A binder for this site has to cover exposed leucine and methionine side chains while accommodating the charged residues and backbone groups around them. The target was a winged helix-turn-helix domain-containing protein from Halobacteria, possibly just one domain of it.

Target sequence: MAHLENVTADELRGLLDEVEGKRPTQRLMLALNYKEESVTQPTLAARYGVSEGTVHNWLARLDRLETEPPEEVLYDQKRGPKPGQSRALSPDQLDRLAAALHDAPTAVGYDATAWTTTLAQRYIAETFDVEYCRRHVRRLMSEAGLSCTTTRTRSVAAGTETDGRRDRVWSATRS

The starting design was a 76-residue minibinder that met the target with two helices: PPPPSPEELARAQERVDRILRKYADESRREGPEDWHQTIEPAYHVLARELLRDPRFTEEQVREMFERSLAKFPPPQ

Predicted structure:
Amino acid sequence: MAHLENVTADELRGLLDEVEGKRPTQRLMLALNYKEESVTQPTLAARYGVSEGTVHNWLARLDRLETEPPEEVLYDQKRGPKPGQSRALSPDQLDRLAAALHDAPTAVGYDATAWTTTLAQRYIAETFDVEYCRRHVRRLMSEAGLSCTTTRTRSVAAGTETDGRRDRVWSATRS
Amino acid sequence: PPPPSPEELARAQERVDRILRKYADESRREGPEDWHQTIEPAYHVLARELLRDPRFTEEQVREMFERSLAKFPPPQ
């Protein structure tokens, strides 16, 4: 799969000049090798002393530069913000979220036919690396133009333990 | 082609120094294996950048790196 198609080598060089820390610098240098050399990902893995999976993950992380602020992409986030300090999604990230929510979850690789609050929460955490509470996720889904219905997540035969738990199902109400 | 001016050489040296400094403090704390895995790829990137200008030679780029490494030496 191709990477960094919407991120130029000049943009990467500019970030290299500004970034602090070893790991962000390594990611940018690997990205420059990828963009400017005819080099394979296994060769990059050997060159940087990392697994091929790590190379893939670094390139995929840097693809986010198209839509996310560099400081959120380039630096490791080992813990979430403190309570009450959750990072807000950028306008571009909100647009990406809305587009994903208007397609089926299978379009982004989930084995589900409809978005639920739980699934959207997972998507946001996996895609944008930010944890929101379920109430905030429901608000984002409403703002994206989806309507919520209550659904059961289990068959009626096993319903007693889960009757009090509902996972809201979301769908687009209008175009 | 005419060689790079002293100003152009100084700017190139400053860029090499700036990039290597970003590694040096953290890599020094983490040990020599980590330093080599960081600095060697940095040479690949910076040499490729500088050698796009045909007035720069591989020897000049190597010398710039050696001067920078003297300022930010590898950990023991």
């Amino acid at each position: 799969m191709a990477h960094l198609e919407n991120v130029t080598a000049d943009e990467l060089r500019g970030l290299l000049d500004e970034v602090e820390g070893k790991r962000p610098t390594q990611r940018l240098m690997l990205a420059l090798n990828y963009k400017e050399e005819s080099v394979t990902q296994p060769t990059l893995a050997a060159r940087y002393g990392v697994s091929e999976g790590t190379v893939h993950n670094w390139l995929a992380r840097l693809d986010r530069l198209e839509t996310e602020p560099p400081e959120e992409v380039l630096y490791d986030q080992k813990r979430g913000p403190k309570p009450g300090q959750s990072r807000a999604l950028s306008p571009d990230q909100l647009d990406r979220l809305a587009a994903a929510l208007h397609d089926a979850p299978t379009a982004v690789g989930y084995d589900a036919t409809a978005w639920t609050t739980t699934l959207a929460q997972r998507y946001i955490a996996e895609t944008f690396d930010v944890e929101y509470c379920r109430r905030h996720v429901r608000r984002l889904m409403s703002e994206a133009g989806l309507s919520c219905t209550t659904t059961r997540t289990r068959s009626v035969a096993a319903g007693t333990e889960t009757d009090g738990r509902r996972d809201r199902v979301w769908s687009a109400t209008r175009s | 082609p005419p060689p790079p001016s002293p100003e152009e050489l100084a700017r190139a040296q400053e860029r090499v120094d700036r990039i290597l400094r970003k590694y040096a403090d953290e890599s020094r704390r983490e040990g020599p294996e980590d330093w080599h895995q960081t600095i060697e790829p940095a040479y690949h990137v910076l040499a490729r950048e500088l050698l796009r200008d045909p007035r720069f030679t591989e020897e000049q780029v190597r010398e710039m790196f050696e001067r920078s490494l003297a300022k930010f030496p590898p950990p023991q």

All structures were computed, and every verdict on binding came from a prediction of the interface, not from a measurement.

## Mutant 1: R48Q

On binder helix 2, R48 lay against target E36 and E37 and hydrogen-bonded to the E36 backbone. R48Q was predicted to be neutral and was not kept. Glutamine retained only the contact with E37, suggesting that the hydrogen bond added little.

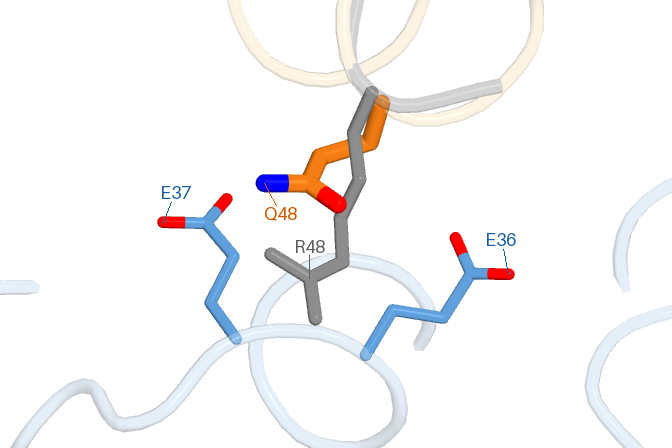
R48Q beside target E36 and E37, with the old side chain in gray, the new one in orange and target residues in blue. Throughout, dashed lines are the polar contacts of just the one model drawn; the text counts only contacts that most of the models share.

## Mutant 2: V45F

V45F enlarged a helix 2 residue that rested on target M29 and L32. The modelled interface improved, making this the best design so far. Phenylalanine kept both contacts and also reached target L16, probably covering the hydrophobic patch more fully. Nearby, binder R48 gained a salt bridge to target E37.

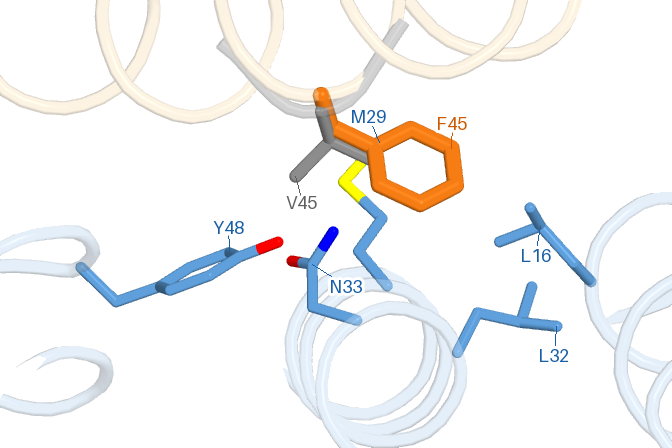
V45F with target L16, M29 and L32.

## Mutant 3: R48D

R48D reversed the charge of the binder arginine that now paired with target E37 and sat near target R47. The modelled interface was about as good as before, and arginine stayed. Aspartate put a negative charge near E37 without evident cost, so the salt bridge appeared dispensable.

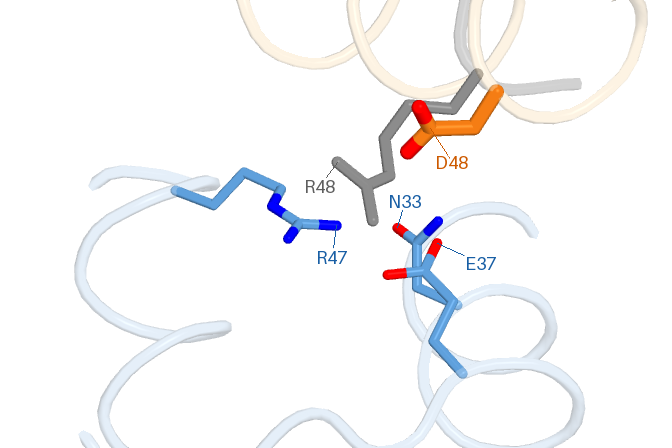
R48D near target N33, E37 and R47.

## Mutant 4: P41A

Binder P41 sat within helix 2, touching target Y48. P41A was predicted to be beneficial and was carried forward. Alanine still touched Y48, while binder Q37 gained a hydrogen bond to the backbone of target R47. Proline lacks the amide hydrogen that a helix normally uses, so replacing it may have let this segment settle better.

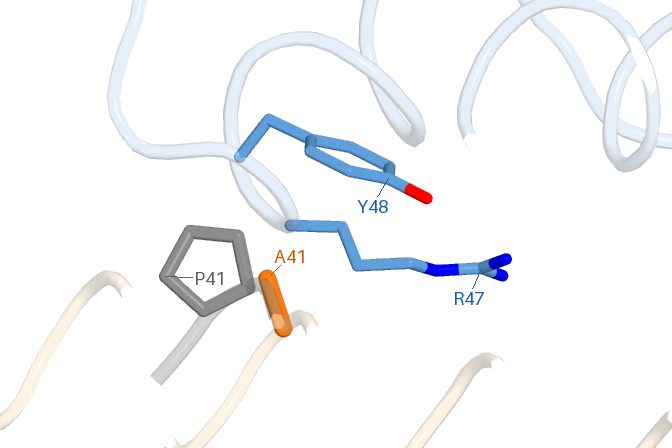
P41A next to target R47 and Y48.

## Mutant 5: D34I

D34I replaced a helix 2 aspartate that formed a salt bridge with target K22. The prediction was neutral, and the edit was set aside. Isoleucine only grazed that lysine, and binder Q37 lost its hydrogen bond to target R47. Neither interaction seemed essential by itself.

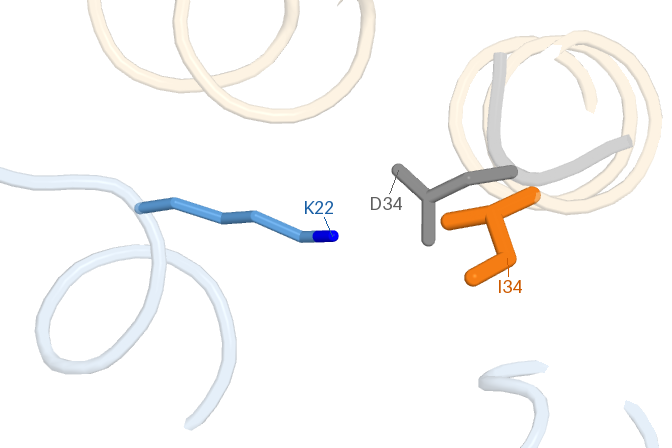
D34I beside target K22.

## Mutant 6: Y23L

On binder helix 1, Y23 leaned against target K22 and T25. With Y23L the modelled interface improved greatly, and this became the best design so far. Leucine held those contacts and added target M29, while binder S27 met target K22 and binder A41 met target R47. The smaller aliphatic side chain probably fitted this surface better than a ring, letting both helices sit closer.

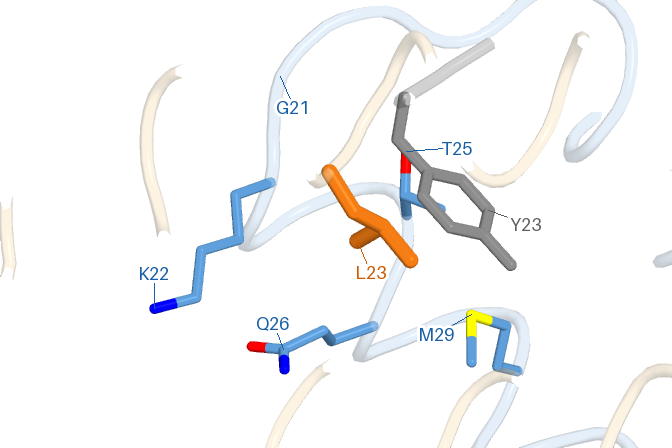
Y23L among target K22, T25, Q26 and M29.

## Mutant 7: E26K

Binder E26, on helix 1, touched target K22 and hydrogen-bonded to its backbone. The charge reversal E26K was predicted to be neutral and was not adopted. The new lysine still lay against target K22, without the hydrogen bond, which suggested that charge mattered little here.

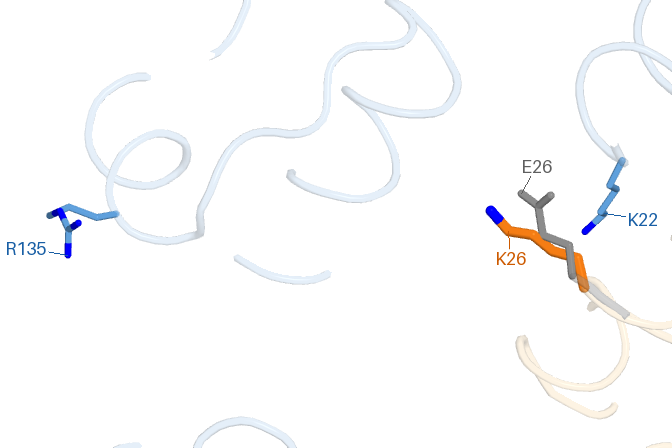
E26K with target K22 and R135.

## Mutant 8: F45V

F45V restored the original valine where phenylalanine spanned target L16, M29 and L32. The modelled interface deteriorated, so F45 stayed. Valine reached only M29, supporting the idea that the ring's wider coverage still mattered after the edits at binder positions 23 and 41.

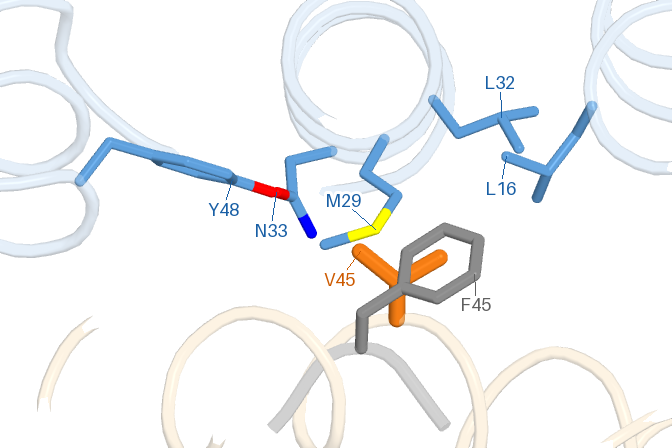
F45V facing target L16, M29 and L32.

## Mutant 9: E33W

E33W placed a large aromatic residue at a helix 2 position with no consistent target contact. It made no appreciable difference to the prediction and was dropped. Tryptophan touched target G49, but binder Q37 lost its hydrogen bond to target R47 and its contact with Y48. The gain and losses may have cancelled.

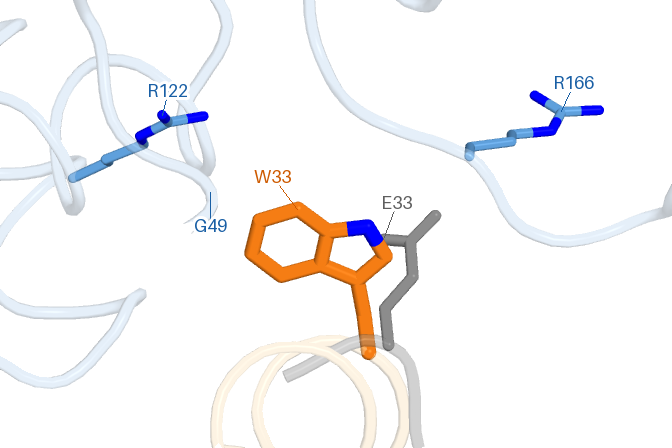
E33W with target G49, R122 and R166.

## Mutant 10: L23W

Binder L23 nestled against target K22, T25 and M29. L23W was predicted to be deleterious, and leucine was retained. Tryptophan touched only the lysine. Like tyrosine before it, it was probably too broad and rigid to fit as leucine did.

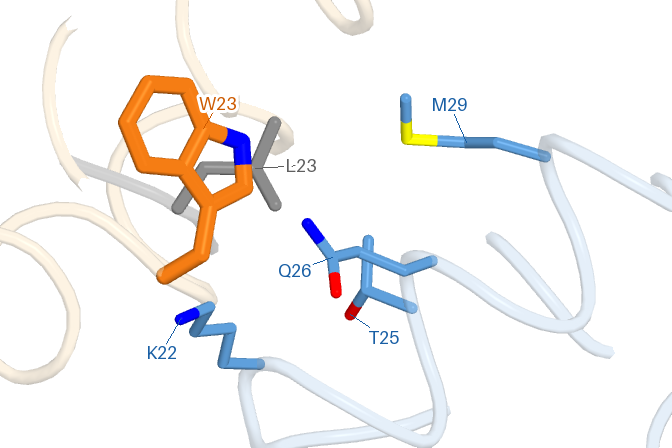
L23W beside target K22, T25, Q26 and M29.

## Mutant 11: E33P

E33P replaced the same binder glutamate that had no lasting hold on the target. The edit was neutral in the prediction and was not kept. Proline made no regular contact either, and may have been tolerated because it lay near the start of helix 2, where it disrupts little.

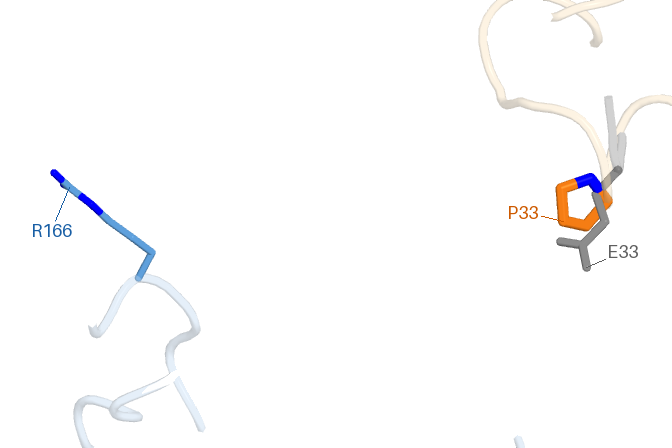
E33P with target R166.

## Mutant 12: F45I

F45I put a branched aliphatic residue in place of the ring covering target L16, M29 and L32. This was predicted to be deleterious, and F45 again stayed. Isoleucine touched target M29, L32 and N33 but, like valine, missed L16. Hydrophobicity without sufficient reach was apparently a poor substitute.

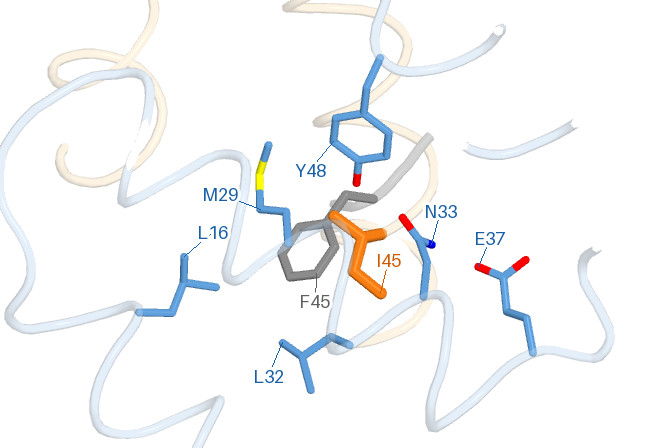
F45I among target L16, M29, L32 and N33.

## Mutant 13: K22I

The binder's own K22, on helix 1, hydrogen-bonded to the backbone of target L16, D17 and V19 and touched T25. K22I left the modelled interface about level with the best design so far, which remained in place. Isoleucine contacted target G21, while binder R18 took up backbone hydrogen bonds to L16 and D17, possibly compensating for the lysine.

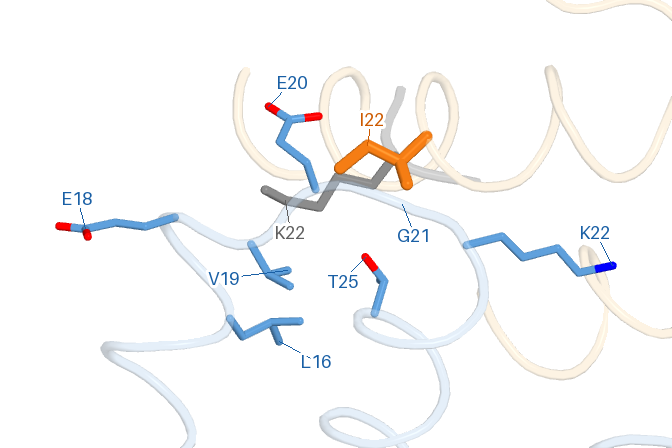
Binder edit K22I near target L16, V19, G21 and T25.

## Mutant 14: A42I

A42I added bulk to a helix 2 residue that only brushed target M29. The modelled interface deteriorated, and alanine was kept. Isoleucine's contact with M29 was still marginal, while binder L23 gained target Q26 and binder S27 lost target K22. These small shifts did not clearly explain the result.

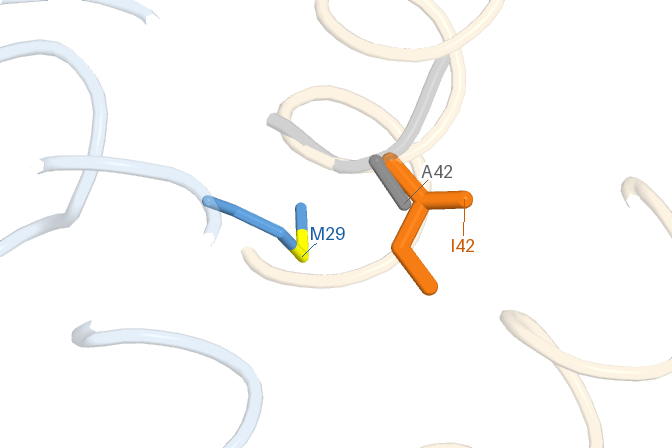
A42I next to target M29.

## Mutant 15: Q37I

On helix 2, binder Q37 hydrogen-bonded to the backbone of target A46 and R47 and lay against Y48 and G49. Q37I was predicted to be strongly deleterious and was discarded. The mutant could not be placed reliably on the target, so its contacts were unknown. A glutamine amide can satisfy exposed backbone groups at the end of a target helix, whereas an isoleucine side chain cannot, which may account for the loss.

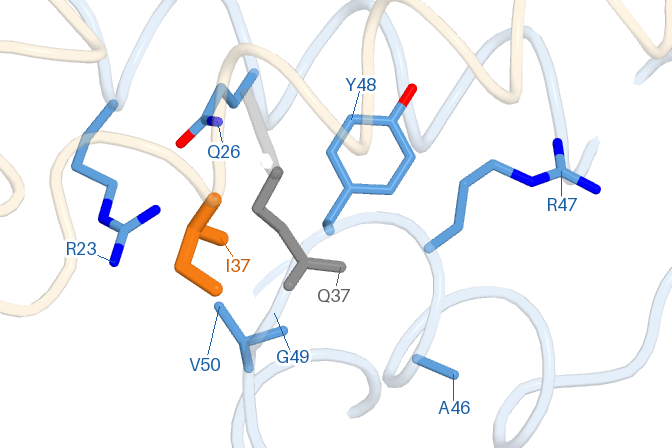
Q37I overlaid on the earlier design's pose, with target A46, R47, Y48 and G49.

## Mutant 16: A41M

A41M lengthened the binder residue resting on target R47 and Y48. The predicted effect was deleterious, so alanine stayed. Methionine reached target Q26, M29, Y48 and W58, but binder Q37 traded its backbone hydrogen bonds with target A46 and R47 for bonding to G49. The added bulk may have displaced Q37 at a cost that broader contact did not repay.

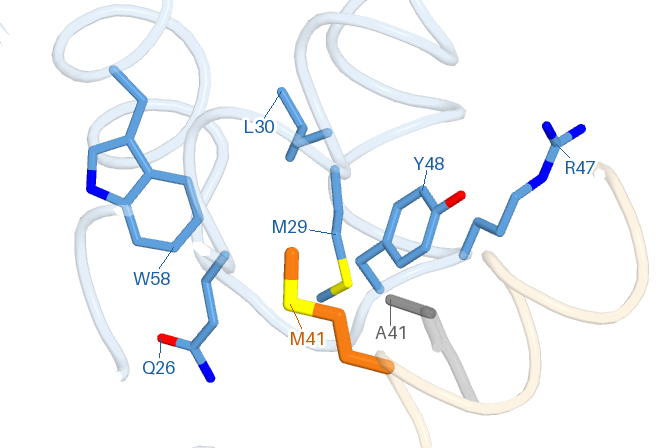
A41M among target Q26, M29, Y48 and W58.

## The resulting design

The best design overall was Y23L/P41A/V45F, whose modelled interface was confidently predicted and greatly improved over the start.

Final sequence: PPPPSPEELARAQERVDRILRKLADESRREGPEDWHQTIEAAYHFLARELLRDPRFTEEQVREMFERSLAKFPPPQ

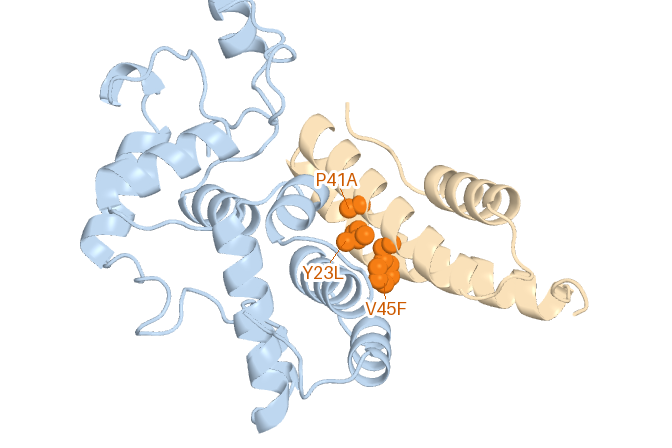
The final complex, with the target in pale blue, the binder in pale orange and the Y23L/P41A/V45F side chains as orange spheres.

## What this target wants

The predictions favored well-fitted hydrophobic contact around target M29: phenylalanine at binder position 45, spanning target L16, M29 and L32, and leucine at binder position 23, against target K22, T25 and M29. They also favored glutamine at binder position 37, hydrogen-bonding to the backbone of target A46 and R47, with small alanines at binder positions 41 and 42.

The charged binder residues at 22, 26, 33, 34 and 48 tolerated the edits tried, though each was changed alone. In the binder, the predictions argued for avoiding valine or isoleucine at 45, large aromatics at 23, proline or methionine at 41, isoleucine at 42 and especially isoleucine at 37.